The target, a peptidase from Erwiniaceae (possibly one domain of it): MAFQNPAQNFAEQRLNLGDLVTLSPHSTFLVRSDSSYPEAGIMQGSVLAIDRAITPQHRHIIVAEVEGELVLRRLLINPVSALQELRGDETITLLDESQELPVWGVVAYALTDVAGLGFHHPPDE

The starting binder, a nanobody (VHH): QVQLVESGGGLVQPGGSLRLSCAASGFTFSSHAMTWVRQAPGKGPEWIATINQGGGTHYADSTKGRFTISRDNAKNTLYLQMTSLKPEDTALYYCARFGLGPDGGSLFGFRGPGTQVTVSS

In silico complex, binder last:
Amino acid sequence: MAFQNPAQNFAEQRLNLGDLVTLSPHSTFLVRSDSSYPEAGIMQGSVLAIDRAITPQHRHIIVAEVEGELVLRRLLINPVSALQELRGDETITLLDESQELPVWGVVAYALTDVAGLGFHHPPDE
Amino acid sequence: QVQLVESGGGLVQPGGSLRLSCAASGFTFSSHAMTWVRQAPGKGPEWIATINQGGGTHYADSTKGRFTISRDNAKNTLYLQMTSLKPEDTALYYCARFGLGPDGGSLFGFRGPGTQVTVSS
Repeated sequence: MAFQNPAQNFAEQRLNLGDLVTLSPHSTFLVRSDSSYPEAGIMQGSVLAIDRAITPQHRHIIVAEVEGELVLRRLLINPVSALQELRGDETITLLDESQELPVWGVVAYALTDVAGLGFHHPPDE
Repeated sequence: QVQLVESGGGLVQPGGSLRLSCAASGFTFSSHAMTWVRQAPGKGPEWIATINQGGGTHYADSTKGRFTISRDNAKNTLYLQMTSLKPEDTALYYCARFGLGPDGGSLFGFRGPGTQVTVSS
């Protein structure tokens, strides 16, 4: 007679980000932000999940390809296509409507270490 | 302190090949996406290729099919194998830890000093 250990079942039901969200390892990049974009929910120290397979939608936070740089922007596509900067004056730059949106990837999630515990990235010493 | 040091650049003939290396220290290399970027004289930076933690790769159209990004997590080293080199590939090539630095703005937040690649006959 085999019994399931209730503590192991409870431990397997603890928060696991891989079970909470759907992340494709082949299209998702995990990157660190050492700067803050509070209105986008991104703080210094946040880990961003950037997914290249997500279809960009209006007001998504995206990584845009602008003149060879990969930069963080808010995508605006209603009523016209534009990129909005996430800091400073939040300048809006209109996009050429005849071209593909310059979206390298969509920022799907931001994970913020509010207690200062660190993510599983110990320093190389 | 995050440290990235590129090597392997040099002068090469059109059609030639080079392999660039980037030695990383000061962080857990295997836990970060890494990227190659180049900057030609008088131009802005140009993203070339990115490799995620799990080995998935993505390439800019200008280098797709000619360049191969790879990593060796045991050696904390990022590589760029370049083939069929053209004069327009002449640039300073640098590796970067893919992420936003303290000043924000660009996902090339921590980068090395670069290694020069010159393609000329």

The site spans several target strands and their adjoining loops. The binder's CDR2 sits by target F29 and R52, and its CDR1 near target H121. CDR3 covers a hydrophobic patch that includes target V31, L70 and W104, and pairs with the target backbone at R32, D34 and L70. Binder framework residues P45 and W47 lie beside target E69 and L70.

Numbering runs sequentially along each chain, with no antibody scheme. Each mutant is compared with the parent sequence, meaning the best design so far. However plausible, all structures and binding effects here are computed, not measured.

Q: What does H58R, in CDR2, do to the starting binder?

A: Predicted binding is weaker. Binder H58 lies against target F29 and hydrogen-bonds to target R52. The mutant cannot be placed reliably, but a long, positive side chain beside a target arginine probably brings crowding or repulsion.

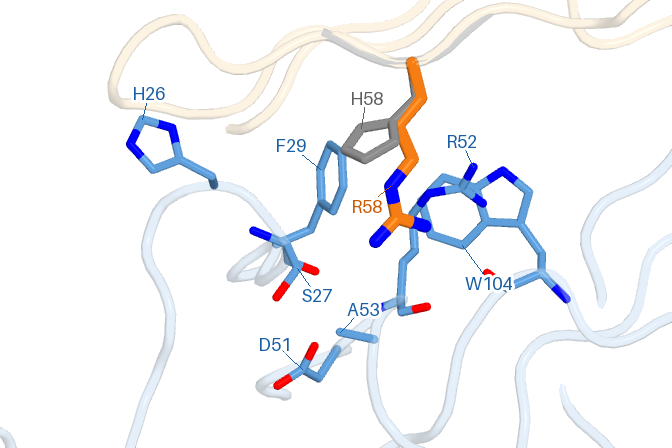
H58R overlaid on the parent pose near target F29, R52 and W104, with the old side chain gray, the new one orange and the target blue. Throughout, dashed lines are the polar contacts of just the one model drawn; the description keeps to bonds found in a majority of the models.

Q: How does H32Y + P102Y + G105D, spanning CDR1 and CDR3, fare?

A: It outperforms in silico and becomes the parent sequence. Binder Y32 rests on target R32, where histidine had no steady partner. Y102 keeps proline's contact with target D34 and adds a backbone hydrogen bond to target S35. D105 trades glycine's bond to target Y37 for backbone pairing with target L72 and a salt bridge to target R73. That charge match is an appealing explanation, though the three swaps share the credit.

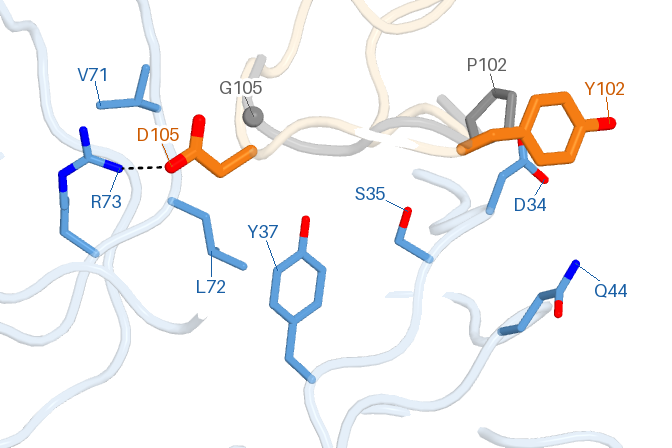
G105D and P102Y with target D34, S35, Y37, L72 and R73.

Q: What follows from Y102R in CDR3?

A: Predicted binding is about the same, so the parent sequence stays. Arginine loses the ring's contact with target D34 but keeps the bond to target S35. That bond uses the binder's backbone, which may explain the tolerance.

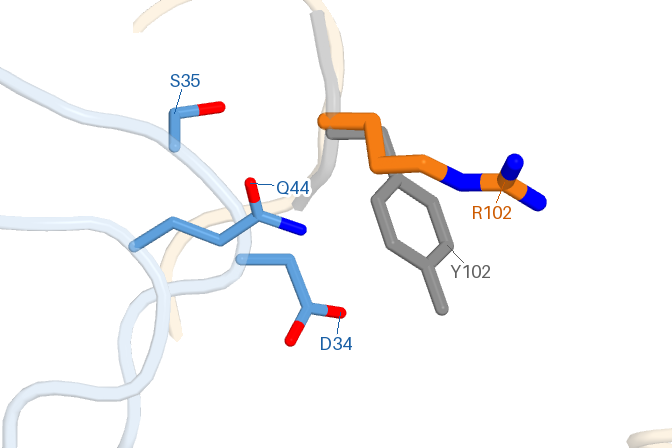
Y102R beside target D34, S35 and Q44.

Q: How does H58D + D105W + L107I, in CDR2 and CDR3, compare?

A: It is a far poorer predicted binder, with no dependable placement. In the parent sequence, H58 bonds to target R52, D105 pairs with target R73, and L107 nestles among target V63, L70 and V71. Tryptophan cannot form the salt bridge, and isoleucine's branching may disturb backbone pairing with target L70, but no swap is isolated.

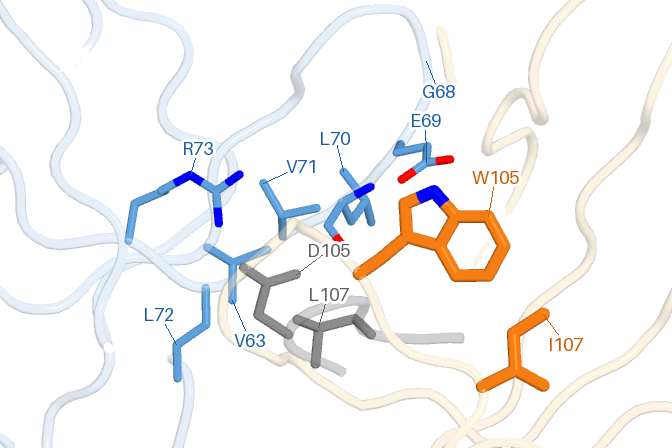
L107I and D105W overlaid on the parent pose, with target V63, L70 and R73.

Q: What about S31V + Q53P + Y102I, one swap in each CDR?

A: It underperforms in silico. Binder S31 only grazes target H121, whereas V31 rests against it and forms a backbone hydrogen bond to target R32. P53 exchanges a faint contact with target L30 for one with target H121. I102 keeps the bond to target S35 but leaves target D34, while binder W47 gains target F29. These mixed changes do not clearly explain the decline.

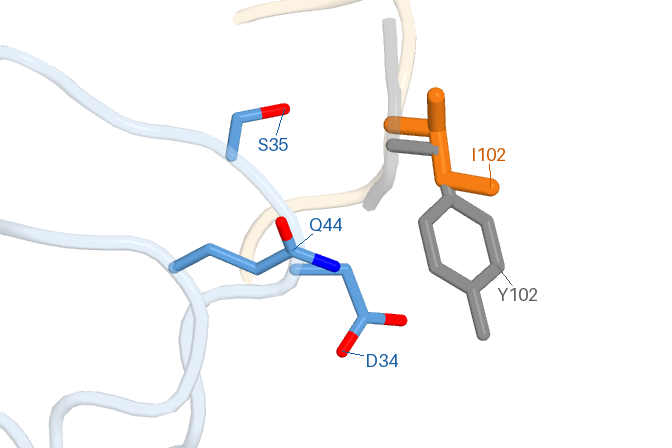
Y102I next to target D34, S35 and Q44.

Q: What is the effect of S31Y + L100Y + D105M, in CDR1 and CDR3?

A: Predicted binding is much weaker, and the mutant's position is uncertain. Binder S31 is peripheral, but L100 lies against target S33, Y37 and L72 while its backbone pairs with target R32 and D34. Tyrosine may be too bulky there, and methionine at 105 offers target R73 no opposite charge.

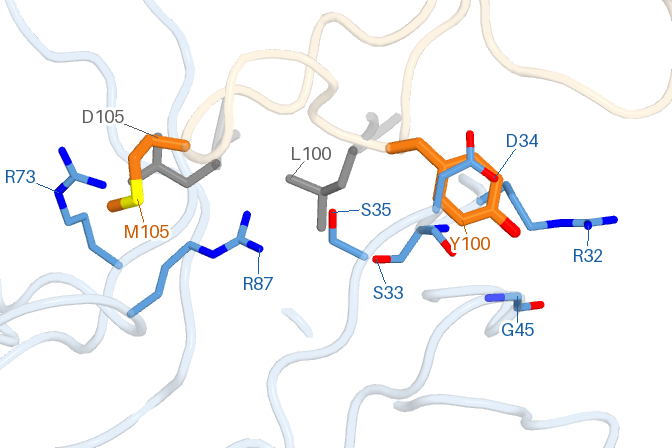
L100Y and D105M overlaid on the parent pose, with target R32, S33, D34 and R73.

Q: Where does Q53W + F98L + G101M, in CDR2 and CDR3, stand?

A: It underperforms badly in silico and yields no trustworthy arrangement. In the parent sequence, Q53 brushes target L30, F98 covers target V31, L70 and W104, and the G101 backbone bonds to target S35. Shrinking the side chain on the hydrophobic patch could hurt, as could adding bulk at either other position.

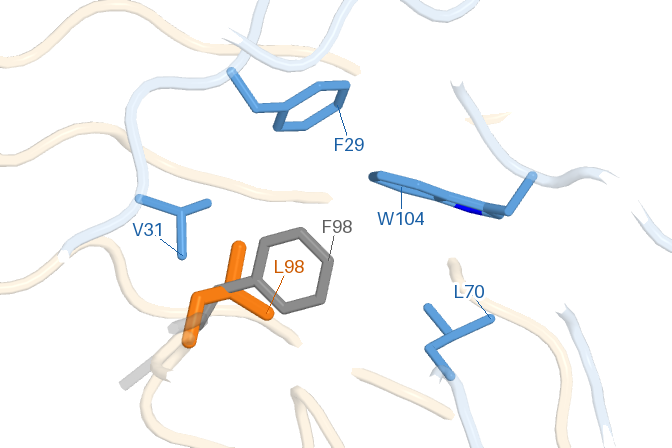
F98L facing target F29, V31, L70 and W104.

Q: And G56M + R97Y + F98L, in the same two loops?

A: Together they are predicted to weaken binding. Binder M56 reaches target H26, where glycine only skimmed target F29, and W47 gains target E65. However, Y97 loses arginine's salt bridge to target D34, and L98 keeps target V31 but lets go of L70 and W104. Either loss could outweigh the gains.

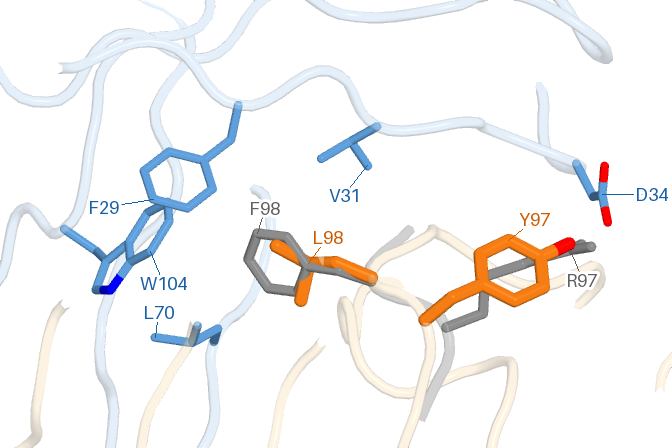
F98L and R97Y with target V31, D34, L70 and W104.

Q: What happens with S30Q in CDR1?

A: The mutant is a poorer predicted binder. Serine hardly reaches target H121, while the longer glutamine hydrogen-bonds to the backbone of target P122 and P123. The contacts do not explain the result, and they show that added hydrogen bonds need not improve a design.

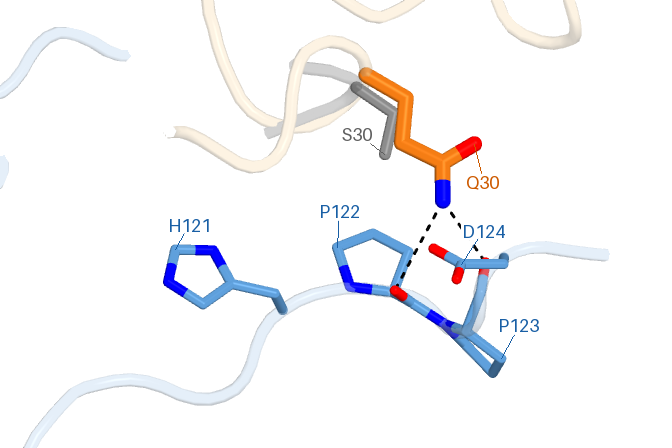
S30Q near target H121, P122, P123 and D124.

Q: What does D105I do alone in CDR3?

A: It is predicted to weaken binding sharply, and no reliable complex emerges. Aspartate supplies the salt bridge to target R73 and backbone pairing with target L72. Isoleucine is uncharged and branched near the backbone, so it may upset both. This fits the earlier mutants carrying tryptophan or methionine here.

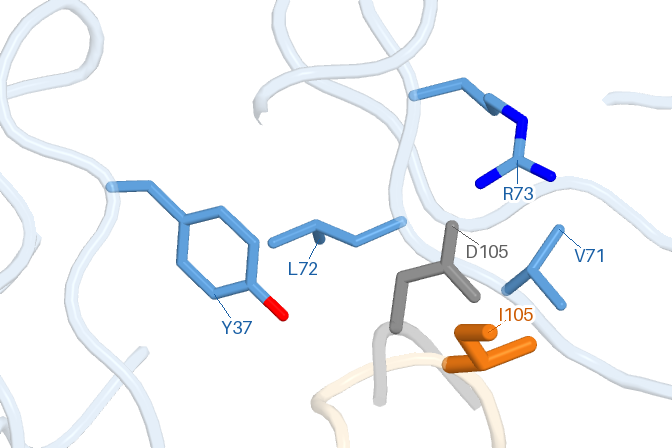
D105I beside target Y37, V71, L72 and R73.

Q: How does the binder respond to N52I in CDR2?

A: Predicted binding is weaker. Asparagine hydrogen-bonds to the backbone of target P25 and T28 and leans on target F29. Isoleucine keeps only the F29 contact, suggesting that the amide's particular bonds matter.

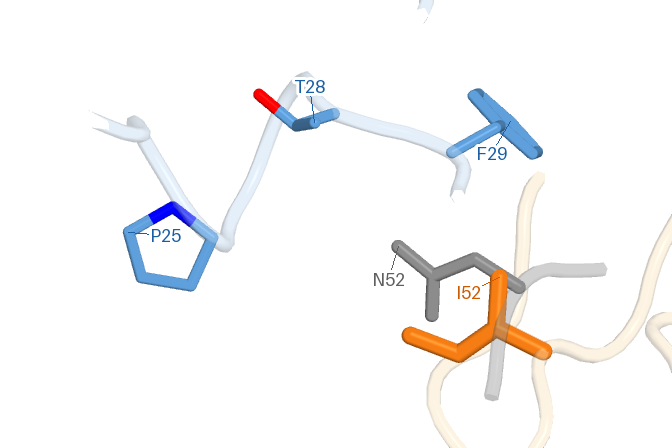
N52I with target P25, T28 and F29.

Q: What comes of Y32L + G101I + Y102R, in CDR1 and CDR3?

A: This is a much poorer predicted binder. L32 leaves target R32 for target P123 and D124. I101 gives up glycine's bond to target S35, meets target L72 and pairs with the backbone of target R32 and D34, while R102 forms salt bridges to target D34 and E125. Binder L100 loses its hold on target R32 and S33, and R97 its bridge to target D34. The loop seems to slip out of register, perhaps through G101I, since Y102R alone was neutral.

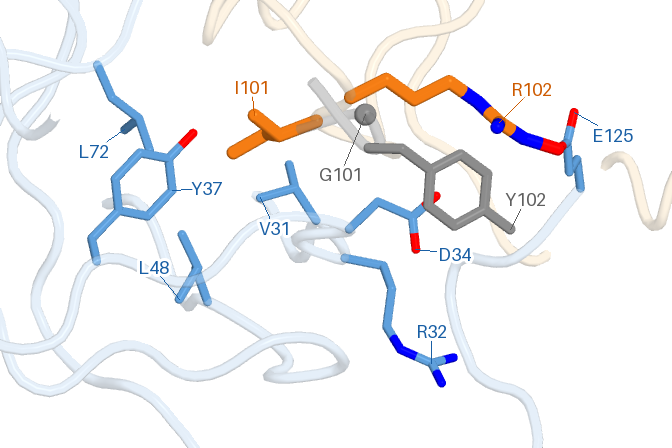
G101I and Y102R with target R32, D34, L72 and E125.

Q: How does H58A, in CDR2, fare?

A: Predicted binding is stronger, and this mutant becomes the parent sequence. Alanine still touches target R52, though this model lacks histidine's hydrogen bond to it, the contact with target W104, and the bridge from binder R97 to target D34. Lost contacts do not explain a gain. A preference for a small, neutral residue would, however, fit the arginine and aspartate mutants too.

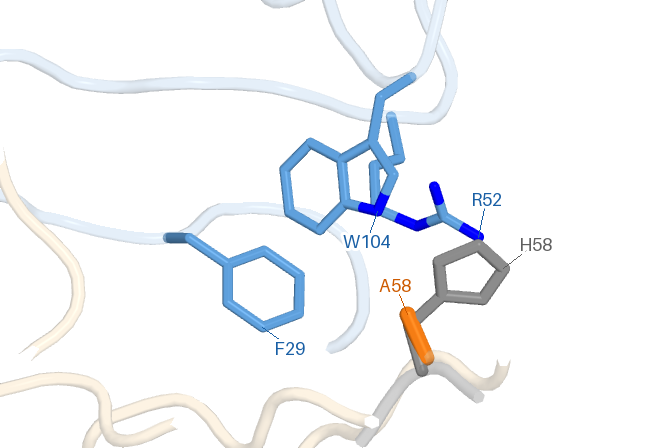
H58A beside target F29, R52 and W104.

Q: What does removing a CDR3 hydroxyl with Y102F do?

A: Predicted binding is essentially unchanged, and Y102 is kept. Phenylalanine preserves the contact with target D34 and the backbone bond to target S35, although binder L100 loses touch with target Y37. The hydroxyl appears dispensable.

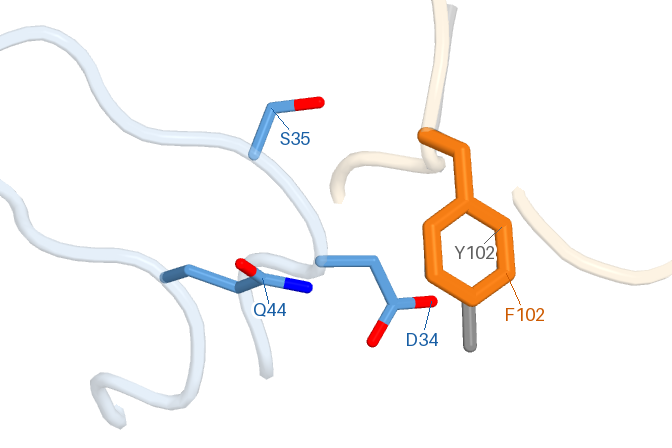
Y102F near target D34, S35 and Q44.

Q: What is the effect of F98S in CDR3?

A: The mutant underperforms in silico. Phenylalanine spans target V31, L70 and W104, whereas serine merely grazes target V31 and R32. Other contacts adjust, including new backbone pairing between binder A33 and target L30, but apparently cannot replace a ring on the hydrophobic patch.

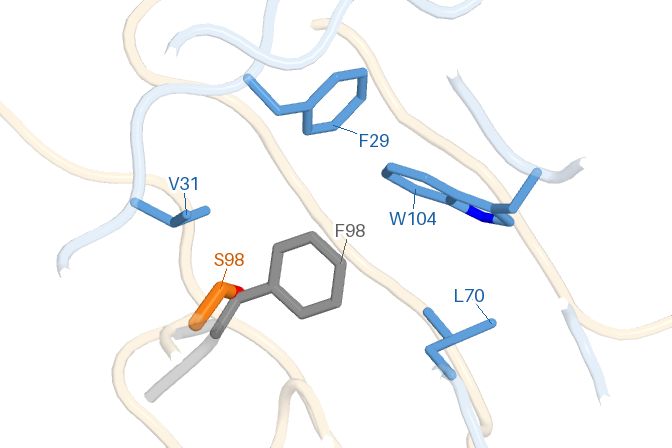
F98S facing target F29, V31, L70 and W104.

Q: How does F108W, further along CDR3, compare?

A: It is a better predicted binder and becomes the parent sequence. Phenylalanine lies against target E69 and L70, yet tryptophan only brushes E69. Meanwhile binder F98 gains target F29, and S106 gains a hydrogen bond to target E69. The benefit may be indirect, with the larger ring helping to seat the loop.

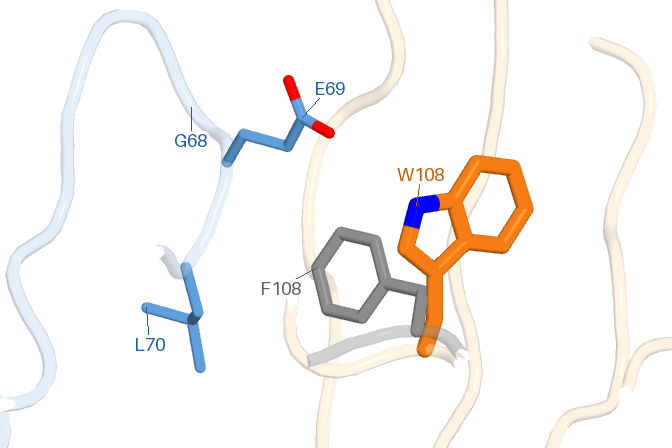
F108W next to target G68, E69 and L70.

Q: What about T50S + N52I + G99E, in CDR2 and CDR3?

A: Predicted binding is far weaker. S50 loses threonine's contact with target F29, and I52 again lacks the bonds to target P25 and T28. Where glycine skimmed target V31 and R32, E99 presses on R32 and brings negative charge close to target D34. Repulsion plausibly adds to the cost already seen for N52I.

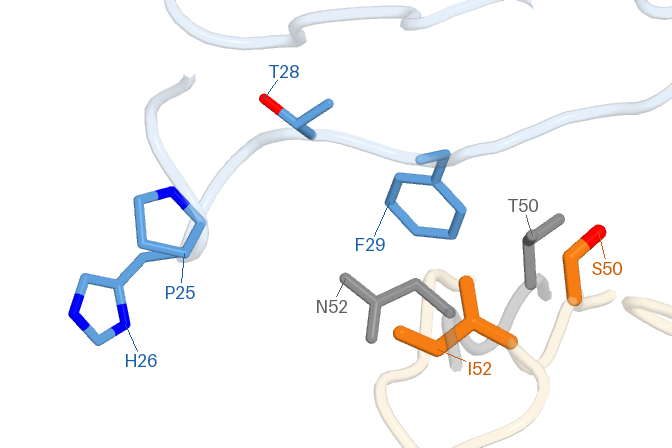
N52I and T50S with target P25, H26, T28 and F29.

Q: What follows from N52R in CDR2?

A: It underperforms by a wide margin in silico. The arginine keeps contact with target F29 and bonds to the target backbone, but at H26 and T28 instead of P25 and T28. Binder A58 loses target W104 and F98 loses target F29, although R97 regains its bridge to target D34. Along with N52I, this suggests that the position needs both polarity and a short reach.

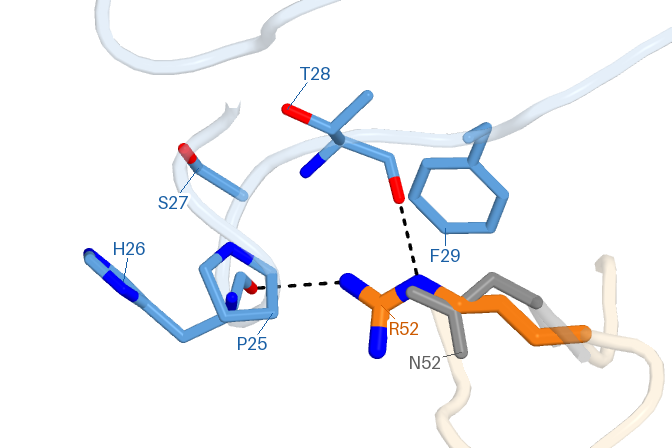
N52R beside target P25, H26, T28 and F29.

The best design overall carries H32Y + H58A + P102Y + G105D + F108W and is a far better predicted binder than the start, with a confidently modelled interface: QVQLVESGGGLVQPGGSLRLSCAASGFTFSSYAMTWVRQAPGKGPEWIATINQGGGTAYADSTKGRFTISRDNAKNTLYLQMTSLKPEDTALYYCARFGLGYDGDSLWGFRGPGTQVTVSS

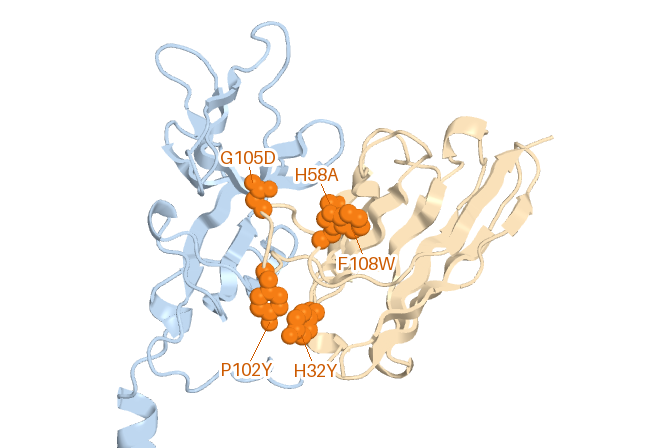
The final complex, with the target pale blue, the binder pale orange and the side chains that differ from the start as orange spheres.

The predictions favor a binder whose CDR3 combines hydrophobic cover with backbone pairing. That means an aromatic ring at 98 over target F29, V31, L70 and W104, and aspartate at 105 opposite target R73. Leucines at 100 and 107 pair with the target backbone, with glycine at 101 alongside, though these three were changed only in combination. In CDR2, the models prefer asparagine's short amide at 52 and a small, neutral residue at 58. Tryptophan is favored at 108, perhaps indirectly, while 102 accepts tyrosine, phenylalanine or arginine.

The predictions argue against hydrophobic replacements at binder positions 52 and 105, arginine at 52 or 58, a smaller side chain at 98 and glutamine at 30. Less certainly, they also disfavor added bulk at 100 or 101 and an acid at 99, close to target D34.